Interviewer: What is the target, and where does the binder sit?

Designer: It is RelE, an addiction module toxin from Caulobacteraceae. The binder, a nanobody, is modelled against a mostly helical surface. Structures and binding outcomes alike are computed here, not measured.

Interviewer: The target sequence is: MDGRRLKAIWTPQAQAELEDGVNFIARDNISAAIATEDRVLASAAGLRDFPNKGRARPDGRRELVVAATPFLLVYRVEHDSVLILRVWHTSREPQA

The starting nanobody is: EVQLVESGGGLVQPGGSLRLSCAASGFTSIEFKQIGWVRRAPGKGEELVARIRAAIGSTSYADSVKGRFTISADISKNTAYLQMNSLRVEDTAVYYCAIVFSFLDLSNYAVDYWGQGTLVTVSS

Predicted complex (target, then binder):
């Protein structure tokens, strides 16, 4: 190991989902939207050091609930990266 | 304390290019911030022309600059950039690097921290 963290890479879908989710909150509460965005981004960044923190799924993806937010991250651990696939609102039923 | 230091402004002919830089200090990292470039010209209001969420690389541009300006960030250098191509006289303004909050289109934003500004003059 050369001592580097894994890279965090966000798919276009995950980028859009974060934007939409944070914008929805911001319509009613700007301060909550800022705090939520910070928590989601920090949680995703933490996966660079702890890629197995999220719950494993049978299909090879992992899920991480972002504490104190209504969101979870769906991601996949790859050789050099953590690929952030989705930002789901926890009130939705996740699909395999 | 938090400082945003812009550089790269100057005098350029119409059709020319400039690259603005914004080095952040006093932060742990710009990674979790939205970085924007806000311009002001005499007799005009202010305009947020470009914004990036550095951690994910998502960008937005005002219609007035789409296709001509490109915002980017280098988290390892704690620096954001604005590449300005095909410059026009109406782009003449003081350009401020800023930490912004913009969640909808760029016409509705708040600024948390302002840089000092760098003058861009587009003139033949």
């Amino acid at each position: 190991m050369d001592g580097r963290r894994l890279k965090a890479i966000w798919t276009p879908q995950a980028q859009a989902e974060l934007e939409d989710g944070v914008n929805f909150i911001a319509r009613d509460n700007i301060s909550a939207a800022i705090a939520t965005e910070d928590r989601v981004l920090a949680s995703a960044a933490g996966l660079r050091d702890f890629p197995n923190k999220g719950r494993a799924r049978p299909d090879g993806r992992r899920e991480l609930v972002v504490a104190a937010t209504p969101f979870l991250l769906v991601y996949r651990v790859e050789h050099d990266s953590v690929l952030i696939l989705r930002v789901w609102h926890t009130s939705r039923e996740p699909q395999a | 304390e938090v400082q945003l230091v812009e550089s790269g402004g100057g005098l350029v002919q119409p059709g020319g290019s400039l690259r603005l830089s914004c080095a952040a200090s006093g932060f742990t990292s710009i990674e979790f911030k939205q970085i924007g470039w806000v311009r002001r010209a005499p007799g005009k209001g202010e305009e947020l022309v470009a914004r990036i969420r550095a951690a994910i690389g998502s960008t937005s541009y005002a219609d007035s600059v789409k296709g001509r300006f490109t915002i980017s960030a280098d988290i390892s250098k704690n620096t954001a950039y604005l590449q300005m191509n095909s410059l026009r006289v109406e782009d003449t303004a003081v350009y401020y690097c800023a930490i912004v909050f913009s969640f909808l289109d760029l016409s509705n934003y708040a600024v948390d921290y302002w840089g000092q500004g760098t003058l861009v003059t587009v003139s033949s």

Numbering runs sequentially along each chain, not by an antibody scheme. What holds them together?

Designer: In CDR1, Glu31 forms a salt bridge with target Arg48, and Phe32 rests on target Leu41 and Ala45. In CDR2, Arg51 and Arg53 pair with target glutamates, while Ala55 and Ile56 add packing. CDR3 contributes Phe101, Phe103 and Leu104.

Interviewer: How does the mutant Glu31Gln + Gln34His fare?

Designer: It underperforms in silico. Glutamine lacks the charge that paired with target Arg48, while Gln34 only grazed target Glu37. No reliable pose emerges, so blaming the lost charge is an inference.

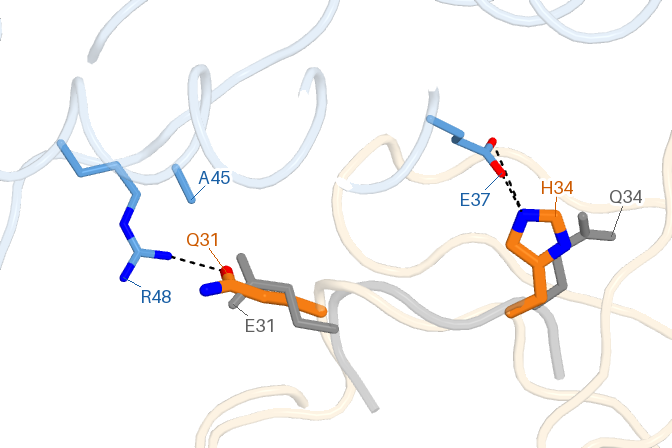
Glu31Gln + Gln34His near target Glu37 and Arg48, with old side chains gray, new ones orange and target residues blue. Throughout, dashed lines are the polar contacts of just the one model drawn; the discussion ignores those that don't recur across predictions.

Interviewer: And Phe32Tyr + Ile56Phe?

Designer: The modelled interaction gets much stronger, making this the parent sequence. Tyr32 adds target Asp38 and Ala42 to its packing. Phe56 loses a backbone hydrogen bond to target Gln15 but extends from Trp10 and Gln15 to Leu18 and Leu41, plausibly covering more hydrophobic surface. Binder Lys33 gains a salt bridge to target Asp38, while Arg51 loses its own to Glu19.

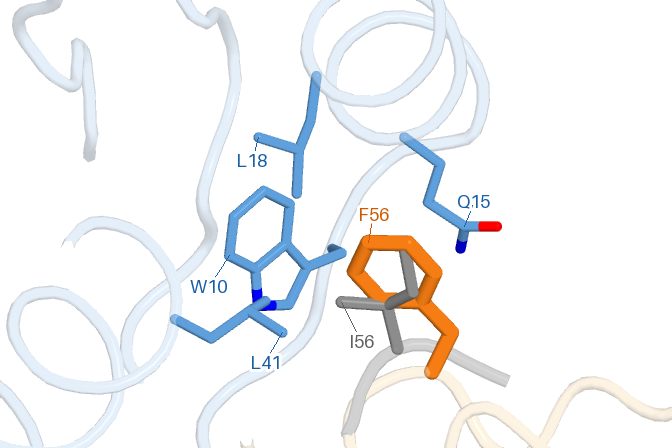
Ile56Phe beside target Trp10, Gln15, Leu18 and Leu41.

Interviewer: What about Tyr32Phe + Ser102Gln + Phe103Leu?

Designer: It outperforms the parent sequence in silico and replaces it. Phe32 keeps tyrosine's contacts, and position 102 still just brushes target Asn23. Leu103 trades packing against target Ala26 and Ile30 for a backbone hydrogen bond to Asn23. No single substitution can take the credit.

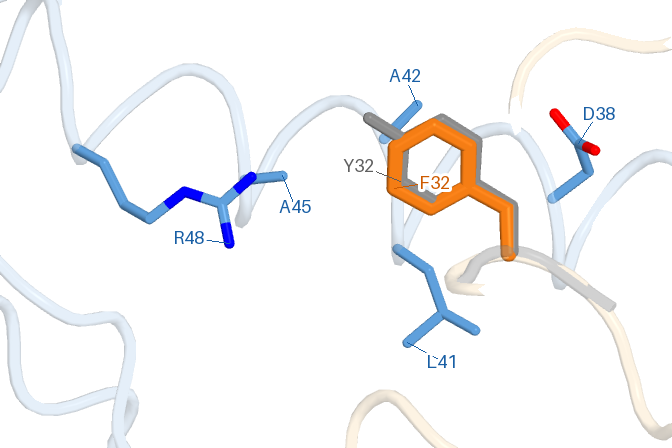
Tyr32Phe beside target Asp38, Leu41, Ala42 and Ala45.

Interviewer: Phe101Leu + Gln102Val?

Designer: The modelled interaction gets stronger, and both carry forward. Leu101 keeps target Val22 and Ile34 but releases Ala26 and Ala33, while Val102 stays peripheral. Binder Asp112 gains a hydrogen bond to target Ser31, and Lys33 settles against target Asp38. Perhaps the smaller leucine lets the loop seat better.

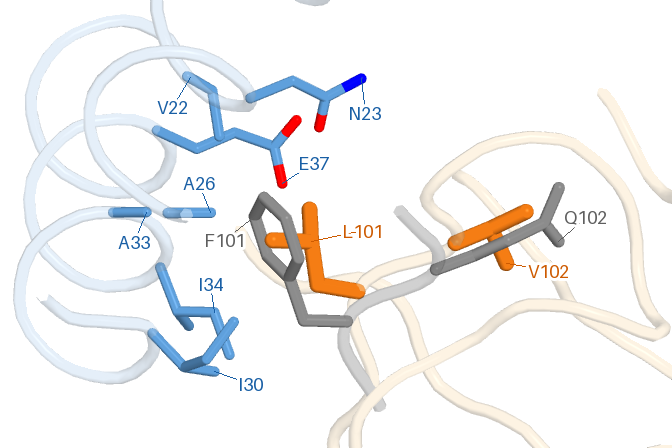
Phe101Leu + Gln102Val near target Val22, Asn23 and Ile34.

Interviewer: What does Phe32Tyr + Val102Ile do?

Designer: It underperforms sharply in silico. Both positions keep their partners. Binder Lys33 loses its packing against target Asp38 and Phe56 gains target Leu18, which hardly explains so large a drop.

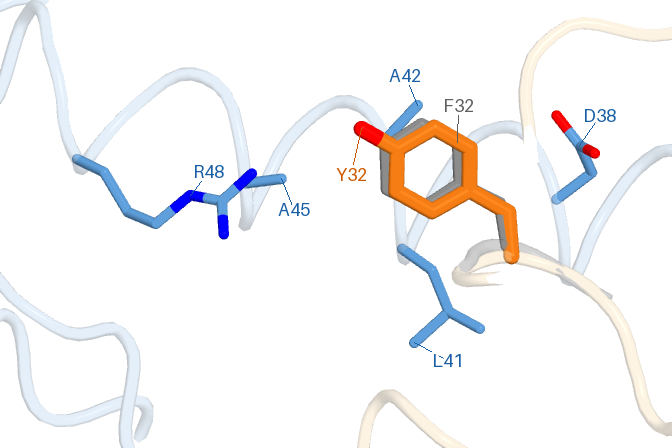
Phe32Tyr beside target Asp38, Leu41, Ala42 and Ala45.

Interviewer: Phe32Asn + Gln34Tyr + Arg53Ile?

Designer: The modelled interaction gets much weaker, with no dependable pose. The ring that lay along the target helix from Asp38 to Ala45 is gone. So are the polar partners of target Glu37: Gln34, which hydrogen bonds to it in the parent sequence, and the charged Arg53.

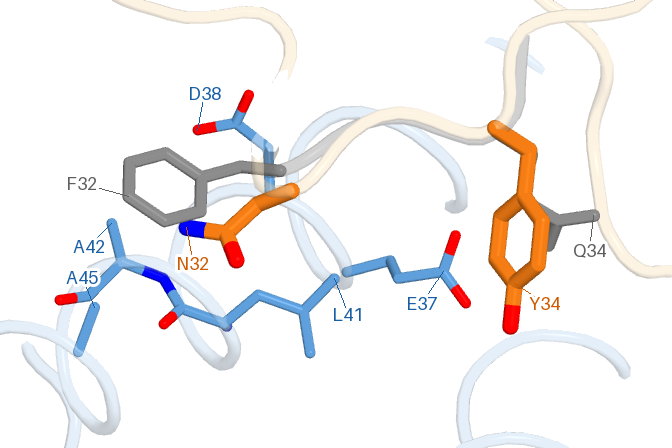
Phe32Asn + Gln34Tyr laid onto the earlier pose, near target Glu37 and Leu41.

Interviewer: How about Lys33Asn + Arg53His?

Designer: This mutant underperforms in silico. Salt bridges to target Asp38 and Glu37 become hydrogen bonds, and His53 touches target Leu41 while Phe56 loses it. These neighboring acids seem to prefer positively charged partners.

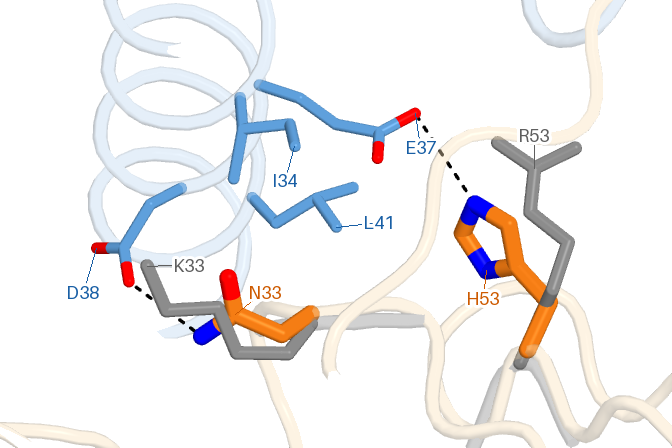
Lys33Asn + Arg53His beside target Glu37, Asp38 and Leu41.

Interviewer: Lys33Tyr + Gln34Tyr + Leu101Arg?

Designer: In silico it underperforms heavily, and its placement is uncertain. Bulky rings replace the partners of target Asp38 and Glu37, and a charge replaces the leucine against target Val22 and Ile34. Any of these could be costly.

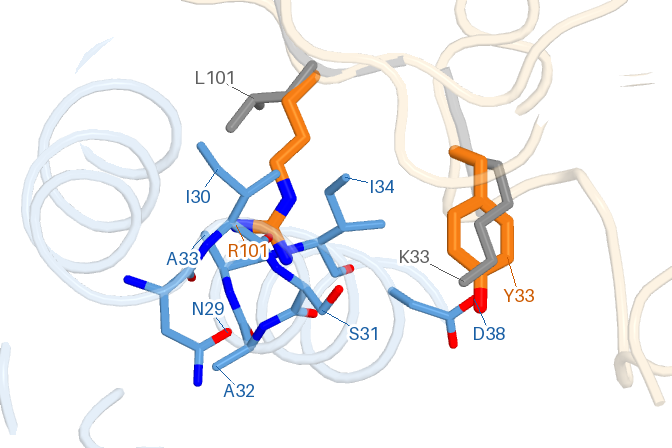
Leu101Arg + Lys33Tyr laid onto the earlier pose, near target Ile34 and Asp38.

Interviewer: And Phe32Tyr + Leu101Arg?

Designer: The modelled interaction gets far weaker, without a trustworthy pose. Arginine probably suits leucine's hydrophobic patch poorly, though Tyr32 also appeared in an earlier weakened mutant.

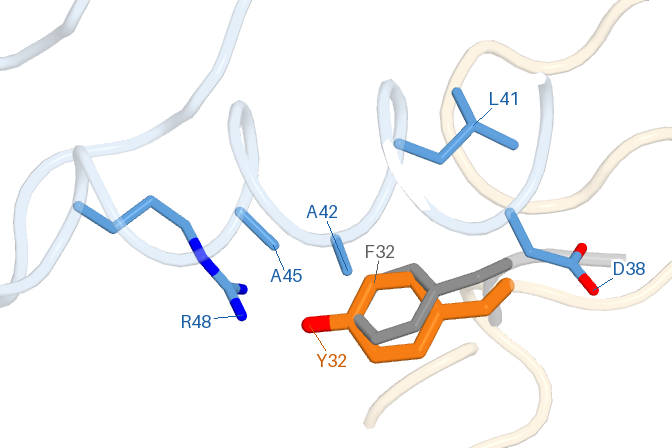
Phe32Tyr near target Asp38, Leu41 and Ala45.

Interviewer: What happens with Ala55Arg + Leu101Phe + Asp112Ile?

Designer: It underperforms greatly in silico and cannot be placed reliably. Arginine may crowd target Leu41, where alanine fitted, and isoleucine cannot reproduce aspartate's hydrogen bond to target Ser31. Phe101 allowed a pose earlier, so it seems an unlikely sole cause.

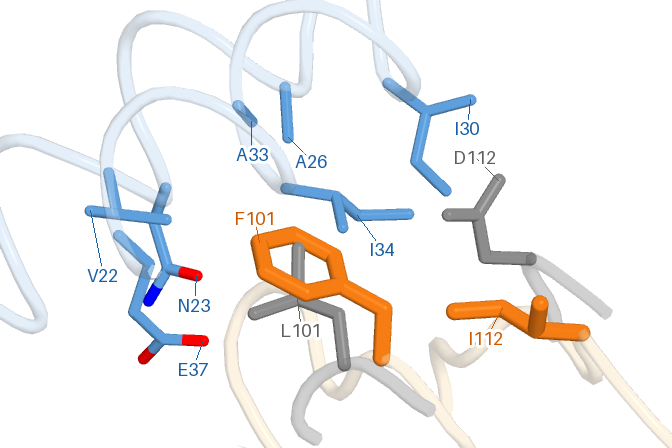
Leu101Phe + Asp112Ile near target Val22, Ile30 and Ile34.

Interviewer: Leu101Tyr + Ala110Leu?

Designer: Here the modelled interaction gets much weaker. Tyr101 keeps target Ile34 but loses Val22, and Leu110 meets target Ile30 as alanine did. Binder Asp112 loses its bond to target Ser31, suggesting that extra bulk disturbs the loop.

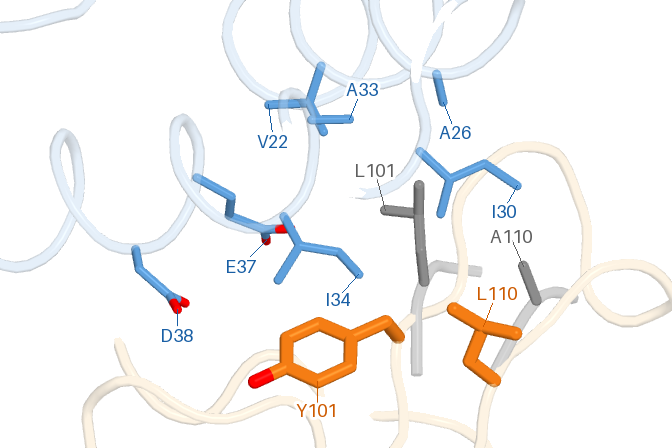
Leu101Tyr + Ala110Leu near target Val22, Ile30 and Ile34.

Interviewer: Phe56Met + Leu101Lys?

Designer: It underperforms by a wide margin in silico, leaving no clear pose. A flexible chain replaces the ring against target Trp10, Gln15 and Leu41, and lysine brings charge to a nonpolar patch, where shedding water would presumably be costly.

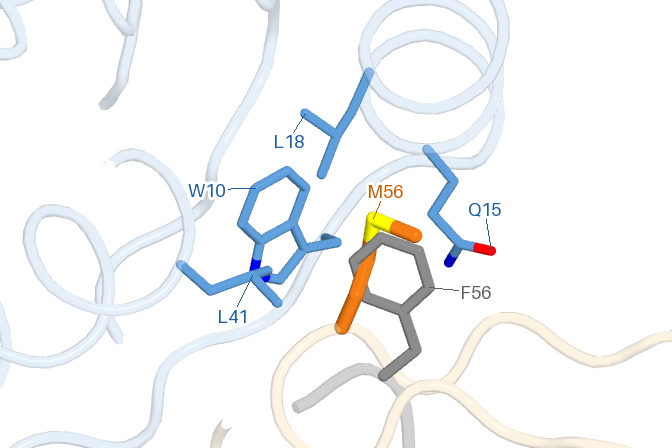
Phe56Met beside target Trp10, Gln15 and Leu41.

Interviewer: What of Ile99Arg + Leu101Arg?

Designer: The modelled interaction gets far weaker, and the pose is unresolved. Ile99 only skimmed target Ile34, while Leu101 sat against it. That hydrophobic side chain probably offers arginines little compensation for burial.

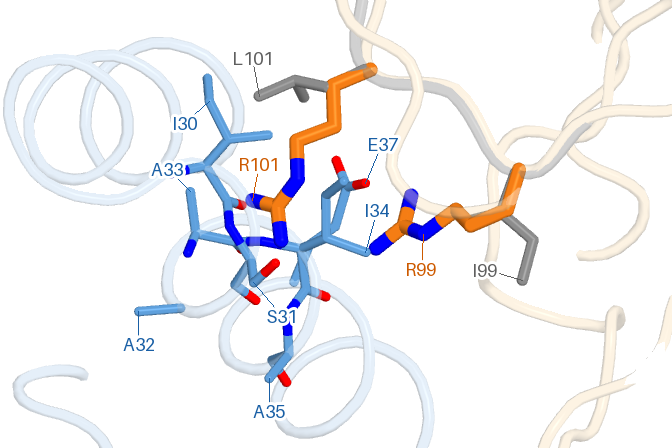
Leu101Arg + Ile99Arg laid onto the earlier pose, near target Ile30, Ile34 and Glu37.

Interviewer: Arg53Trp + Phe56Ile + Ile99Leu?

Designer: This one underperforms markedly in silico. Trp53 spreads across target Leu18, Glu19, Glu37 and Leu41 but forfeits the salt bridge. Ile56 regains the backbone bond to target Gln15 and loses Leu41, while Leu99 makes no lasting contact. Broader packing at 53 apparently cannot offset the losses.

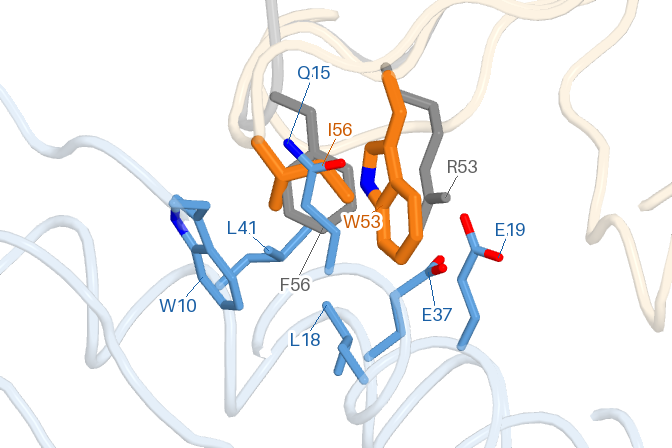
Phe56Ile + Arg53Trp near target Trp10, Gln15, Glu37 and Leu41.

Interviewer: And Phe32Asn + Phe56Ser?

Designer: The modelled interaction gets much weaker, and no convincing pose remains. Both rings leaned on target Leu41, and small polar side chains probably cannot cover that surface.

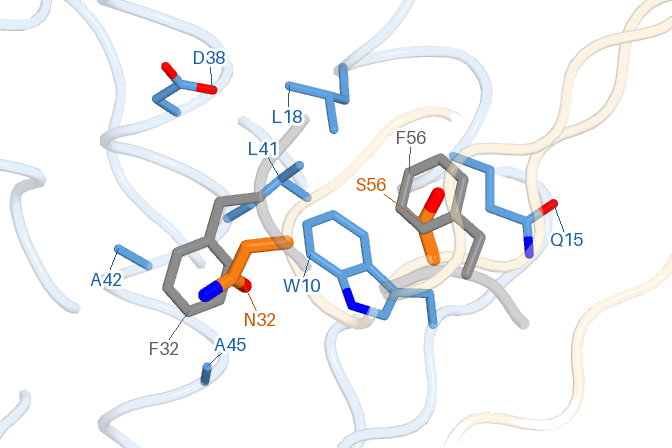
Phe32Asn + Phe56Ser near target Trp10, Leu41 and Ala45.

Interviewer: How does Lys33Arg + Leu101His do?

Designer: It underperforms severely in silico. Arg33 preserves the salt bridge to target Asp38, but the more polar His101 keeps target Ile34 without Val22. The pose shifts, and CDR3 loses contact with target Ile30 and its bond to Ser31.

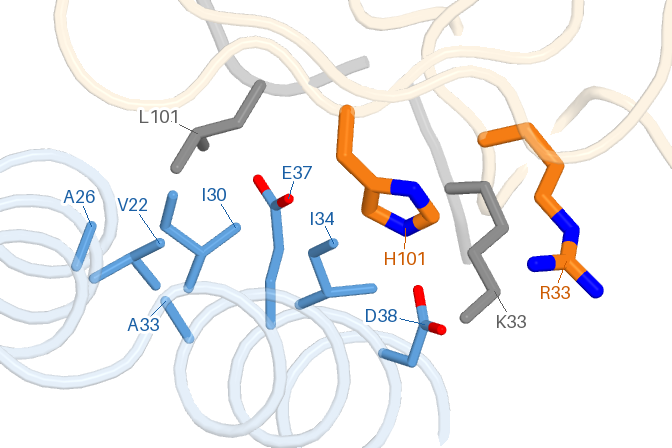
Leu101His + Lys33Arg near target Val22, Ile34 and Asp38.

Interviewer: Glu31Gly + Asp112Thr?

Designer: The modelled interaction gets far weaker, with no settled pose. Glycine cannot pair with target Arg48, and threonine may not reach target Ser31 as aspartate did.

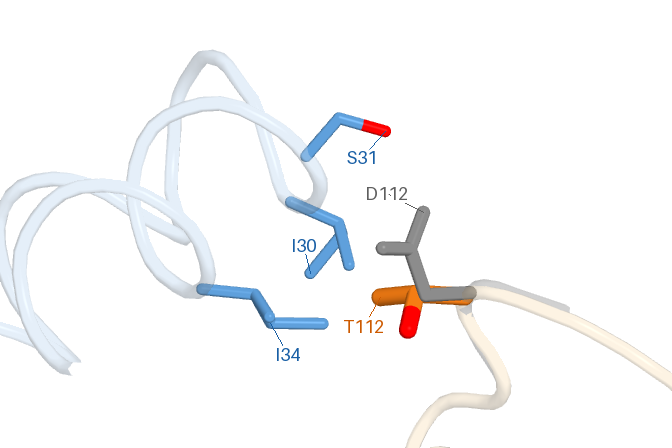
Asp112Thr laid onto the earlier pose, near target Ile30, Ser31 and Ile34.

Interviewer: Glu31Trp + Phe56His + Ala110Val?

Designer: In silico, the mutant underperforms greatly. It removes the charge facing target Arg48, puts a more polar ring by target Trp10 and adds bulk by target Ile30. With no reliable pose, the new contacts are unknown.

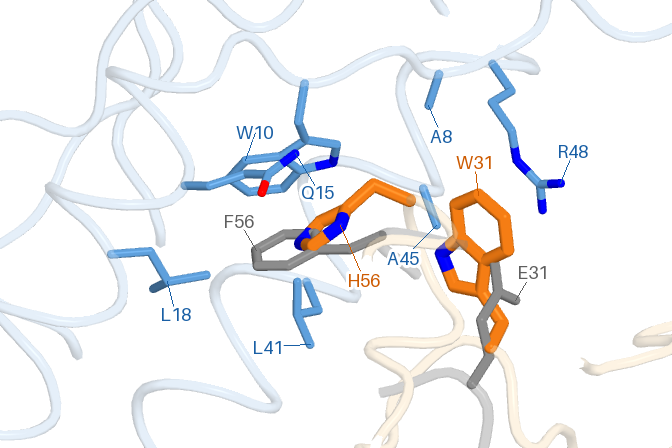
Phe56His + Glu31Trp near target Trp10, Leu41 and Arg48.

Interviewer: And Gln34Asn + Arg53Lys + Val102Glu?

Designer: The modelled interaction gets weaker. The shorter Asn34 no longer bonds to target Glu37, although Lys53 bridges both target Glu19 and Glu37. Glu102 remains at the margin. The added salt bridge seems insufficient to make up for the other changes.

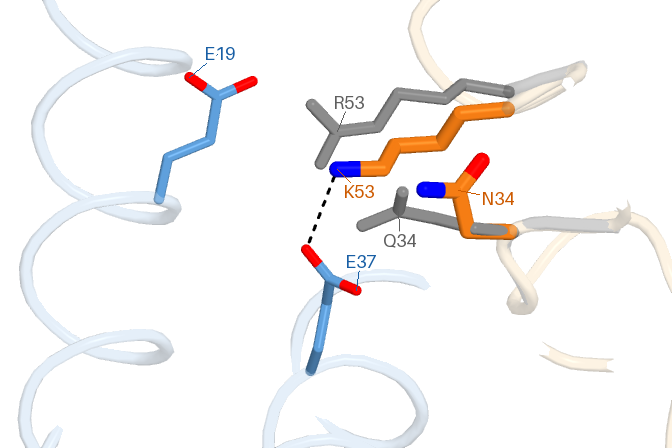
Arg53Lys + Gln34Asn beside target Glu19 and Glu37.

Interviewer: Which design ranks highest overall?

Designer: The one carrying Ile56Phe + Phe101Leu + Ser102Val + Phe103Leu, which far outperforms the start in silico and has a confidently predicted interface.

Its sequence is: EVQLVESGGGLVQPGGSLRLSCAASGFTSIEFKQIGWVRRAPGKGEELVARIRAAFGSTSYADSVKGRFTISADISKNTAYLQMNSLRVEDTAVYYCAIVLVLLDLSNYAVDYWGQGTLVTVSS

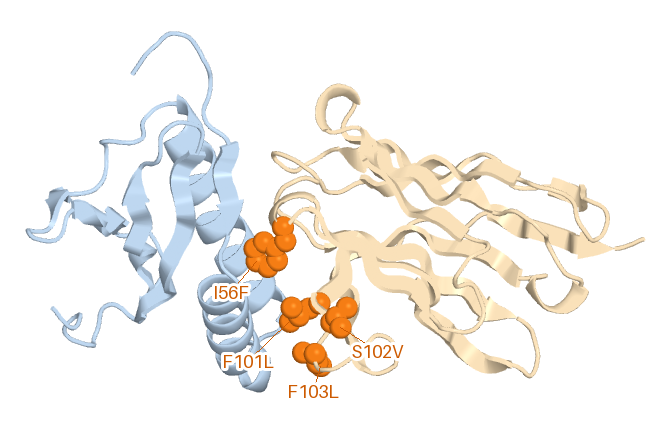
The final complex, with the target pale blue, the binder pale orange and side chains that differ from the start as orange spheres.

Interviewer: So what does this target want from a binder?

Designer: Substitutions always came in groups, so individual preferences are inferred. The predictions favor phenylalanines at binder positions 32 and 56 around target Leu41, leucine at 101 against target Val22 and Ile34, and small side chains at 55 and 110. Leu103 contributes a backbone hydrogen bond to target Asn23.

They also favor matched polar partners: binder Glu31 with target Arg48, Lys33 with target Asp38, Gln34 and Arg53 with target Glu37, and Asp112 with target Ser31. They disfavor charged or polar side chains at 101, small polar replacements for either phenylalanine, and neutral replacements for the residues forming those salt bridges.